The binder, a nanobody, covers a surface of strands and adjoining loops on a bacterial YtkA-like domain-containing protein. The patch mixes acidic side chains, exposed backbone and nonpolar groups.

Target sequence: MSSRMNSVPDELDTSTSLLSENGLFKVTYSIPDEPIPINTMQSWILHVETPDGLPVENAQINVDGDMPQHGHGLPTRPQVTEYLGNGDYKVEGLKFHMQGWWIVEFDITAQDKSDHVTFNLVLTQ

Starting nanobody: EVQLVESGGGLVQAGESLRLSCAASGSISLSHSMGWYRQPPGKQREGVAAILRRGRIYYAESVKGRFAISKANAKNTVYLQMNSLRPEDTAVYYCKVKINRQDYWGQGTQVTVSS

Modelled complex:
């Protein structure tokens, strides 16, 4: 995966499922359409489970994003709007207004524990 | 609420070094990211270096090996050490920090590298 104009860093981990930074949660996001659309409001499903695979209920989740190469944050303020059951949370209000390298970060508090996870996206059109 | 003041810019010859400082009016220990961005003459602002969460560091390819970003939380200051400067490094350099999902930007400091 390489950028053709603006240098997207090589060797970015673009996995959609990661352990959170302190290993407290295994976090997976899902999107309805591939590729992720540019400049289009969209929703994700965020799945949160323990490292042993048990769904995490009643999590407080904050979401944010940024483009480290440009210094632009998200043009919107996404949030979790609904718990869907079985560790699934609906994240609404995501919009990626530029192509290139984005990070999307989730701060998760559940069961008196807090952790965070950072996903890399490389968006092209 | 957080104000950032850059310093350390100036006019230098190619091959010389400069150290930029960015002093914050509030604590930066809880920031999710902090970094340096530059706007060359007639071009869009571009990323130079950033410290991300958990101390991950990004550098633009054009500055790797020449520039080093660092921070001193106790002094609420972010630094950019710029070595082996080239004329193409000429730009206004801006400091940015992100705290509680809000970006704060300095007003910029000019760096001019002559051949």
């Amino acid at each position: 995966m390489s950028s053709r104009m603006n240098s997207v860093p090589d060797e970015l981990d673009t996995s959609t499922s990661l352990l959170s930074e302190n290993g407290l949660f295994k976090v997976t996001y899902s999107i309805p359409d591939e590729p992720i659309p540019i400049n289009t409001m969209q929703s994700w499903i965020l799945h949160v489970e323990t490292p042993d695979g048990l769904p995490v209920e009643n999590a407080q989740i904050n979401v944010d994003g940024d483009m480290p190469q440009h210094g632009h944050g998200l043009p919107t303020r996404p949030q979790v709007t609904e718990y869907l059951g079985n560790g699934d949370y609906k994240v609404e209000g995501l919009k990626f207004h530029m192509q290139g390298w984005w990070i999307v970060e989730f701060d998760i508090t559940a069961q008196d524990k807090s952790d965070h996870v950072t996903f890399n996206l490389v968006l092209t059109q | 609420e957080v104000q950032l003041v850059e310093s350390g810019g100036g006019l230098v010859q190619a091959g010389e070094s400069l150290r930029l400082s960015c002093a914050a009016s509030g604590s930066i220990s809880l920031s999710h990211s902090m970094g340096w961005y530059r706007q060359p003459p007639g071009k869009q602002r571009e990323g130079v270096a950033a410290i991300l969460r958990r101390g991950r560091i990004y550098y633009a390819e054009s500055v790797k090996g020449r520039f080093a970003i660092s921070k001193a939380n106790a002094k609420n200051t972010v630094y950019l050490q710029m070595n082996s400067l080239r004329p193409e490094d000429t730009a206004v350099y801006y400091c940015k920090v992100k705290i509680n999902r809000q970006d704060y930007w300095g007003q910029g400091t000019q760096v001019t590298v002559s051949s």

All structures here are computed, and every effect comes from a model's rating of the predicted interface, not from measurement. Numbering is sequential along each chain, not by an antibody scheme. Mutations are always in the binder and are made on the template, the best design so far.

## Design 1: positions 96 and 98

Problem: What follows from two CDR3 mutations, K to H at position 96 and K to N at position 98?

Solution: The pair is strongly disfavored by the calculation. In the template, both lysines form salt bridges with target D66, while K98 also pairs with target D64 and K96 hydrogen-bonds to the backbone of target G71. The variant has no reliable pose. Lost charge pairing is a likely cause, though the two mutations cannot be separated here.

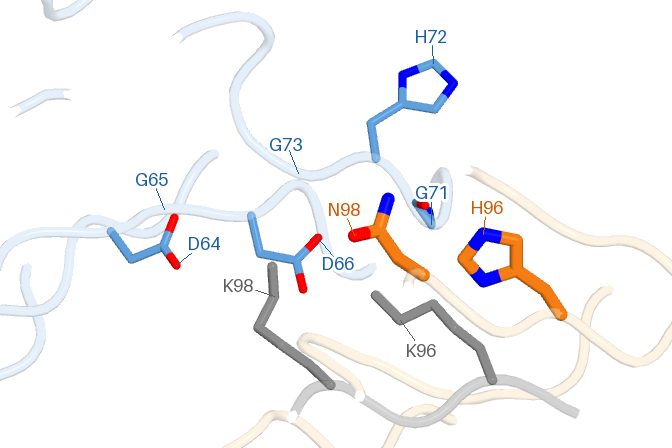
K to H at position 96 and K to N at position 98 near target D64, D66 and G71, with old side chains gray, new ones orange and target residues blue. Dashes in these pictures mark polar contacts in a single prediction; some don't hold up in repeat predictions, and the text doesn't count them.

## Design 2: position 53

Problem: How does R to P at position 53, in CDR2, fare?

Solution: It underperforms in silico. Binder R53 forms salt bridges with target E105 and D107 and rests against H116. Proline, short and uncharged, only grazes this area, so the missing reach and charge probably matter.

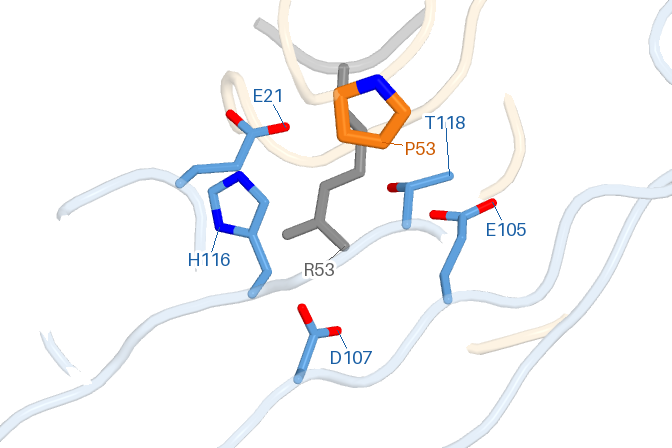
R to P at position 53, near target E105, D107 and H116.

## Design 3: position 98

Problem: What about K to T at position 98 alone?

Solution: This is predicted to diminish binding sharply. Threonine cannot replace the lysine's salt bridges to target D64 and D66, and the model cannot place the binder with confidence. The acidic pair appears to need a positive partner.

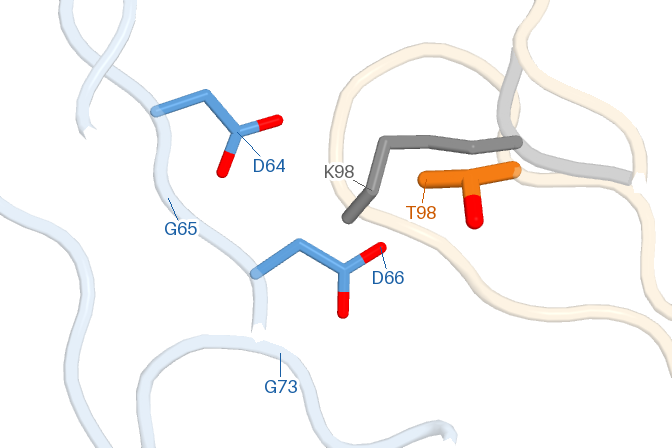
K to T at position 98, near target D64 and D66.

## Design 4: position 58

Problem: What does Y to K at position 58, in CDR2, do?

Solution: The variant is far less likely to bind, by the model. The tyrosine ring lies against target P9, Q69 and W101, whereas the lysine design finds no dependable pose. A flexible, charged chain seems a poor substitute for a flat ring here.

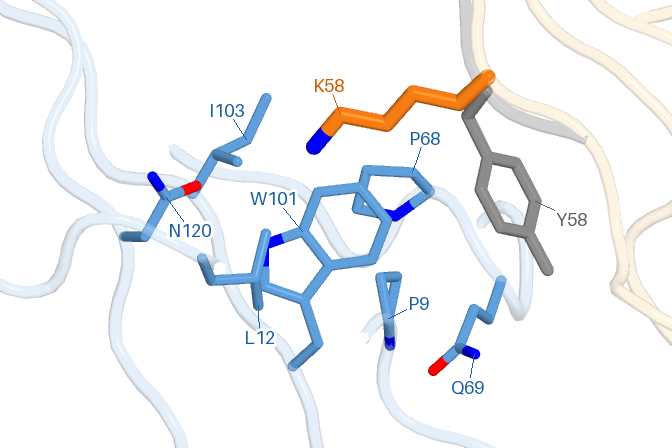
Y to K at position 58, laid onto the template's pose near target P9, Q69 and W101.

## Design 5: positions 58 and 98

Problem: How do Y to T at position 58 and K to Q at position 98 fare together?

Solution: They are expected to reduce affinity greatly. The ring against target W101 and the charge beside target D64 and D66 both disappear, and no convincing pose emerges. Either loss might suffice.

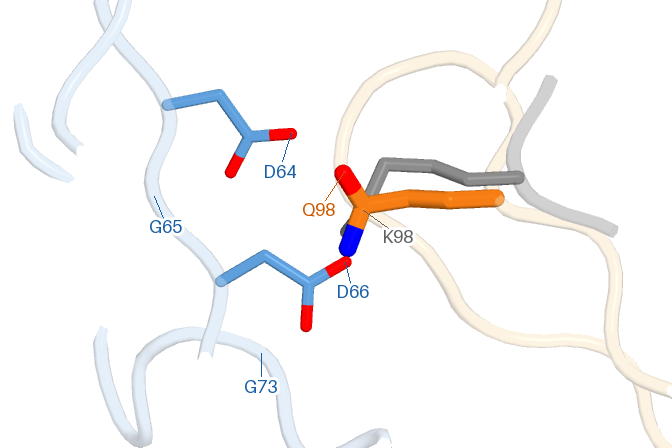
K to Q at position 98, laid onto the template's pose near target D64 and D66.

## Design 6: position 54

Problem: What is the effect of R to T at position 54, in CDR2?

Solution: It is favored by the calculation. Threonine still touches target E21 but lacks the arginine's hydrogen bond to target N22. Nearby, binder R56 loses its salt bridge with E21. These contacts do not explain the gain. This design becomes the template.

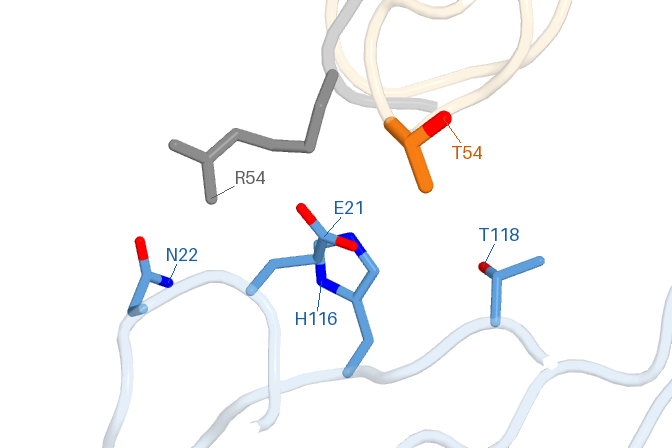
R to T at position 54, near target E21 and N22.

## Design 7: position 58

Problem: What happens with Y to R at position 58?

Solution: It underperforms badly in silico. The ring's packing on target P9, Q69 and W101 gives way to an uncertain pose. Arginine's flat, charged tip apparently cannot stand in for an aromatic ring.

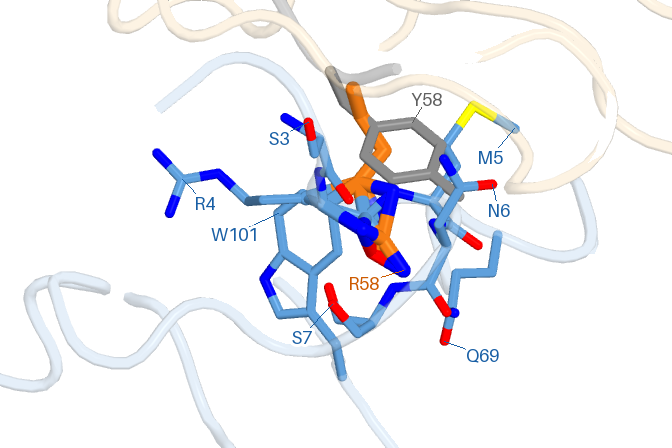
Y to R at position 58, near target S7, Q69 and W101.

## Design 8: positions 56 and 58

Problem: What comes of R to L at position 56 with Y to W at position 58, both in CDR2?

Solution: The pair is predicted to boost binding. Where R56 only brushed the target, leucine settles against target L12 and W101. Tryptophan keeps the tyrosine's contacts and adds a hydrogen bond to the backbone of target S7. Binder R53 also trades its salt bridges with target E105 and D107 for one with E21.

Better coverage of the nonpolar patch plausibly helps, but neither mutation can be credited alone. Both join T54 in the new template.

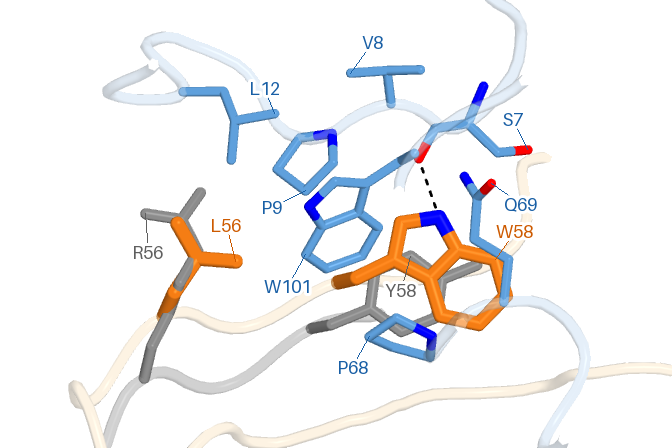
R to L at position 56 and Y to W at position 58, near target S7, P9, L12 and W101.

## Design 9: positions 52 and 53

Problem: How do L to V at position 52 and R to K at position 53 affect CDR2?

Solution: Together they are expected to reduce affinity. The shorter valine keeps target W101 and I103 but loses P68. Lysine touches target E21 without the arginine's salt bridge. New CDR1 contacts do not compensate, and either mutation could be responsible.

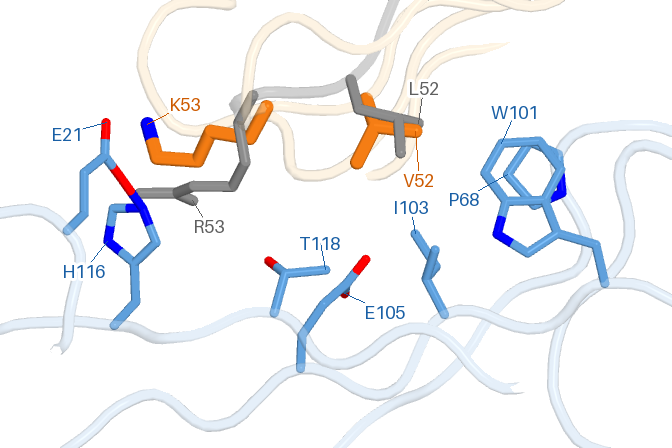
L to V at position 52 and R to K at position 53, near target E21, P68, W101 and I103.

## Design 10: positions 30 and 32

Problem: What do L to G at position 30 and H to N at position 32 do in CDR1?

Solution: The calculation rates the design about level with the template. Neither original residue contacts the target steadily, and neither does the glycine. Asparagine reaches target E105 without evident benefit, so the template stays.

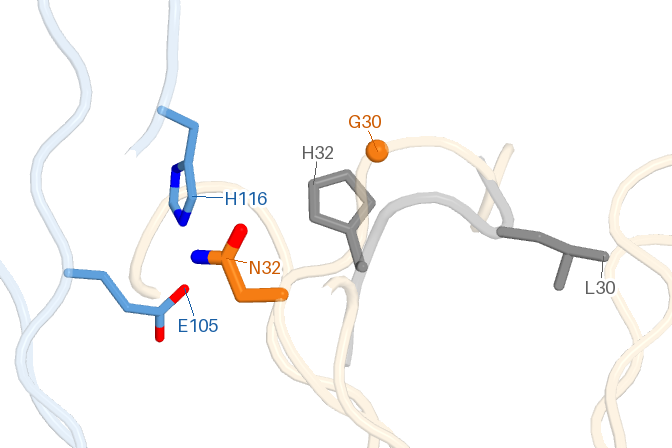
L to G at position 30 and H to N at position 32, near target E105 and H116.

## Design 11: position 32

Problem: And H to N at position 32 by itself?

Solution: Predicted binding is essentially unchanged. Neither side chain holds a lasting contact, suggesting that this position contributes little. The mutation is not kept.

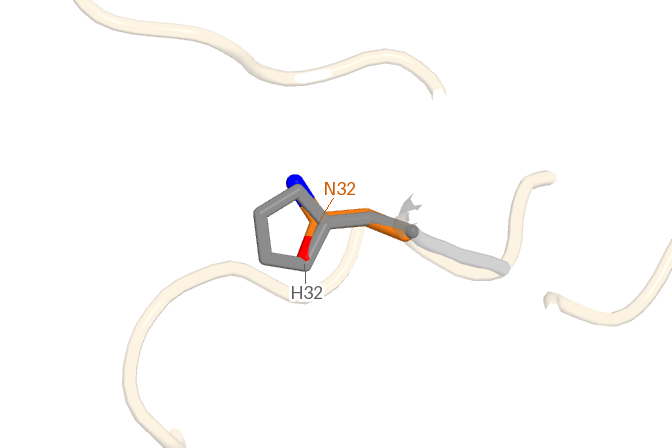
H to N at position 32, with no target residue close enough to draw.

## Design 12: positions 53 and 57

Problem: How do R to Y at position 53 and I to Y at position 57 perform in CDR2?

Solution: They are heavily disfavored by the calculation. Y53 lies against target E21 and H116 but cannot form the arginine's salt bridge. Position 57 has no stable contact before or after. The lost charge may matter, though an indirect effect of Y57 cannot be excluded.

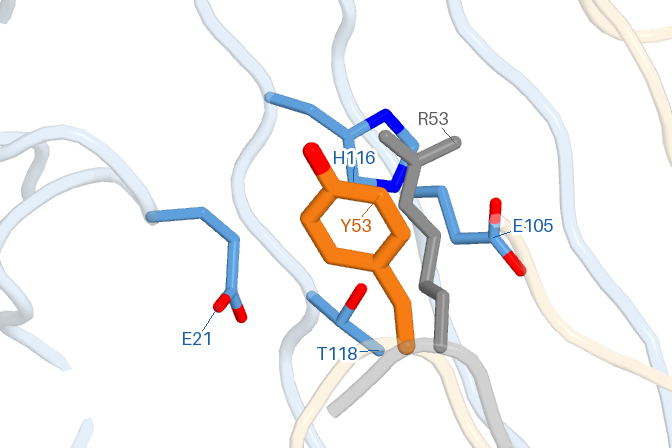
R to Y at position 53, near target E21 and H116.

## Design 13: position 29

Problem: What does S to A at position 29, in CDR1, change?

Solution: It performs much like the template in silico. Neither serine nor alanine engages the target, so the hydroxyl seems dispensable. The template is retained.

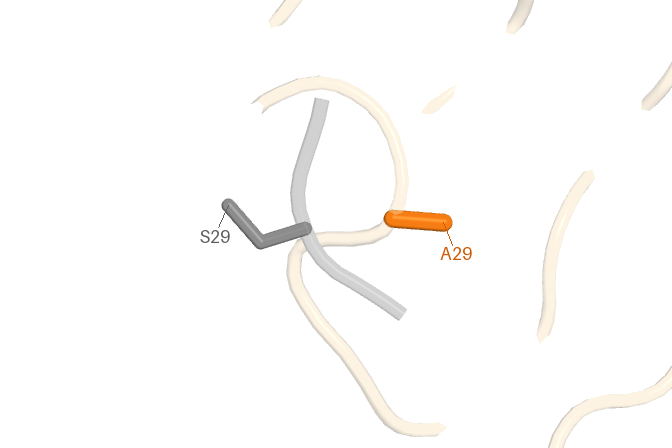
S to A at position 29, with no target residue close enough to draw.

## Design 14: positions 32 and 33

Problem: What results from H to N at position 32 with S to I at position 33, in CDR1?

Solution: The design is about as likely to bind as the template, by the model. Serine scarcely reached target E105, while isoleucine packs against target D66 and I103, and N32 meets E105. Extra contacts need not improve a prediction, and neither mutation is carried forward.

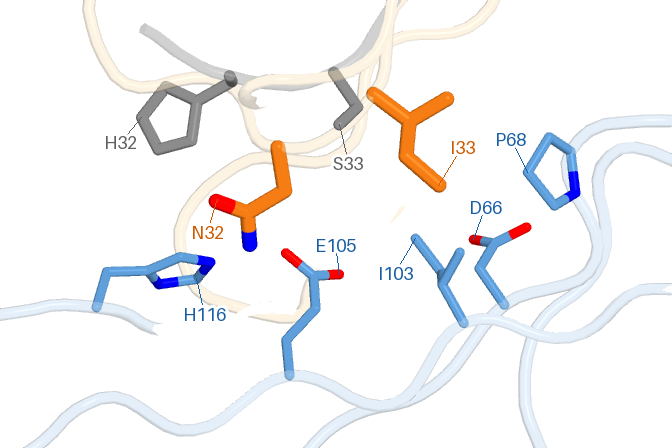
H to N at position 32 and S to I at position 33, near target D66, I103 and E105.

## Design 15: position 101

Problem: How does R to I at position 101, in CDR3, fare?

Solution: It is predicted to diminish binding. Binder R101 hydrogen-bonds to the backbone of target V63 and P78. Isoleucine still packs against target D64, but its side chain has no hydrogen-bond donors, which probably explains the decline.

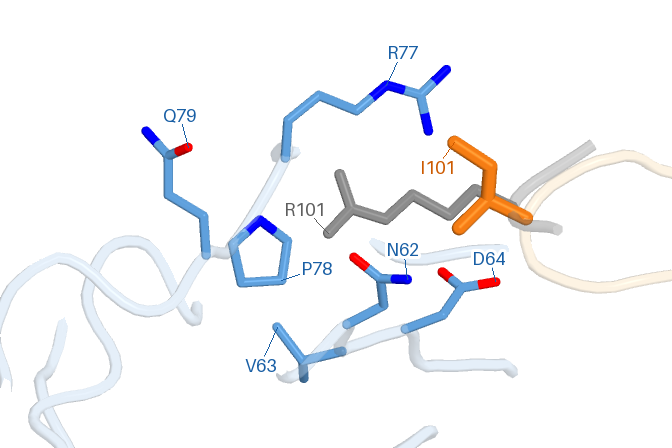
R to I at position 101, near target V63, D64 and P78.

## Design 16: positions 53 and 98

Problem: What follows from R to N at position 53 with K to Y at position 98?

Solution: The pair underperforms by a wide margin in silico. N53 hydrogen-bonds to target H116 and T118, and Y98 spreads over target D64, G65, D66 and G73. However, the salt bridges to target E21 and D64 are gone. Neutral contacts seem unable to replace them, though each mutation's share is unknown.

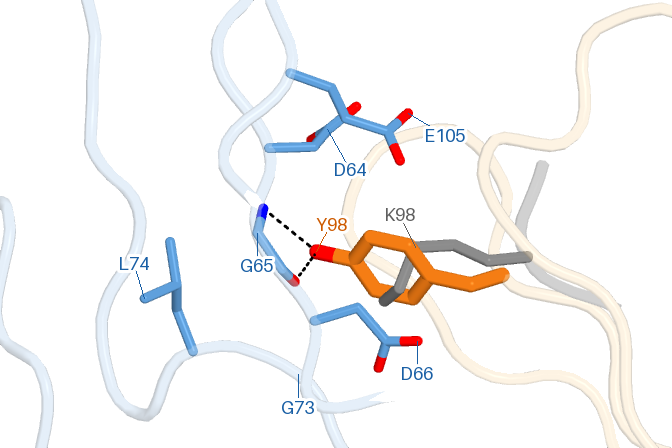
K to Y at position 98, near target D64, G65, D66 and G73.

## Design 17: position 58

Problem: What is the effect of W to I at position 58?

Solution: It is expected to reduce affinity substantially. Isoleucine touches target P68, Q69 and W101, but loses P9 and the hydrogen bond to the S7 backbone. Being nonpolar is apparently not enough, and the site seems to need a broad ring.

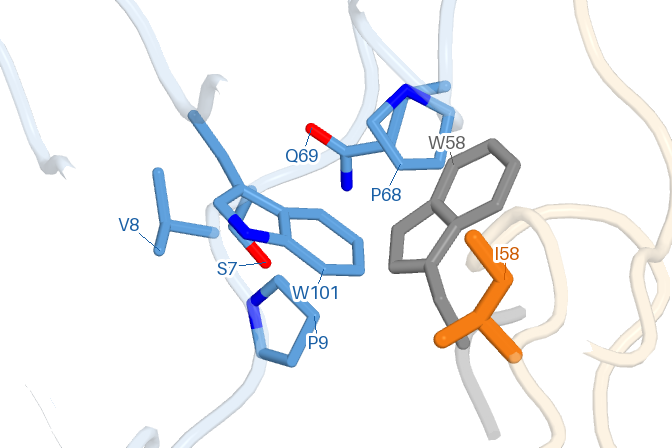
W to I at position 58, near target S7, P9, Q69 and W101.

## Design 18: position 57

Problem: What does I to G at position 57 do?

Solution: The variant is less likely to bind, by the model. Neither residue holds a contact with the target, so direct contacts offer no explanation. Glycine might loosen the backbone that positions binder L56 and W58.

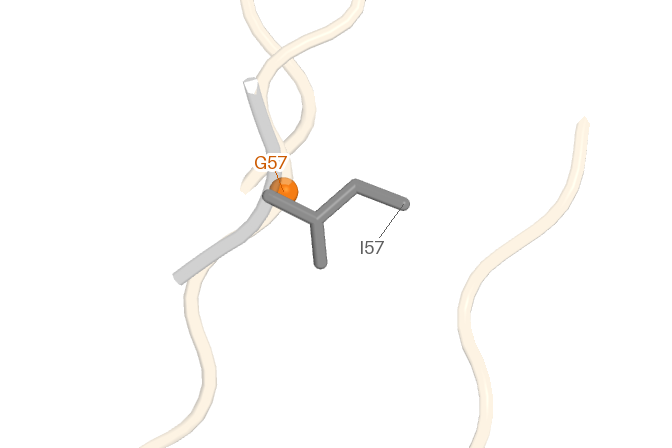
I to G at position 57, with no target residue close enough to draw.

## What this target wants

The best design overall is design 8, which carries R to T at position 54, R to L at position 56 and Y to W at position 58. It is strongly favored over the starting nanobody by the calculation, and its interface is predicted with confidence.

Final sequence: EVQLVESGGGLVQAGESLRLSCAASGSISLSHSMGWYRQPPGKQREGVAAILRTGLIWYAESVKGRFAISKANAKNTVYLQMNSLRPEDTAVYYCKVKINRQDYWGQGTQVTVSS

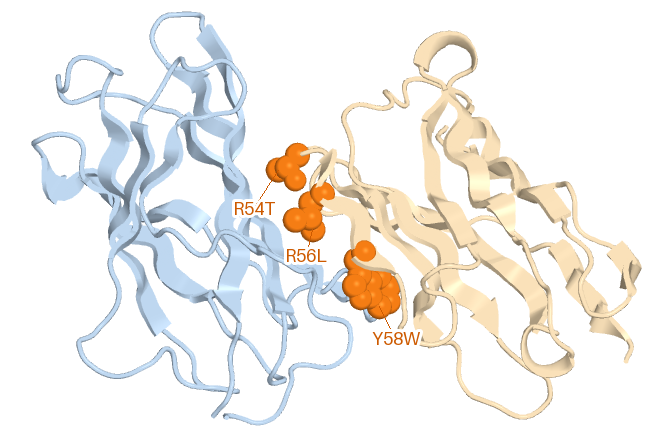
The final complex, with the target pale blue, the binder pale orange and side chains that differ from the start as orange spheres.

The predictions favor nonpolar cover around target W101: an aromatic ring at binder position 58, with leucines at 52 and 56, although those leucines were only compared in paired mutations. Threonine is preferred to arginine at 54. Framework Y37, never varied, hydrogen-bonds to the backbone of target P68.

They also favor long, positive side chains at the polar sites. Binder K96 and K98 meet target D66 and D64, R53 pairs with target E21, and R101 donates hydrogen bonds to exposed target backbone. The evidence for K96 is the least direct, since it was never changed alone.

By these predictions, the things to avoid are losing the ring at 58, removing the charge at 53, 98 or 101, and placing glycine at 57. The CDR1 mutations tried make little difference, even when they add contacts.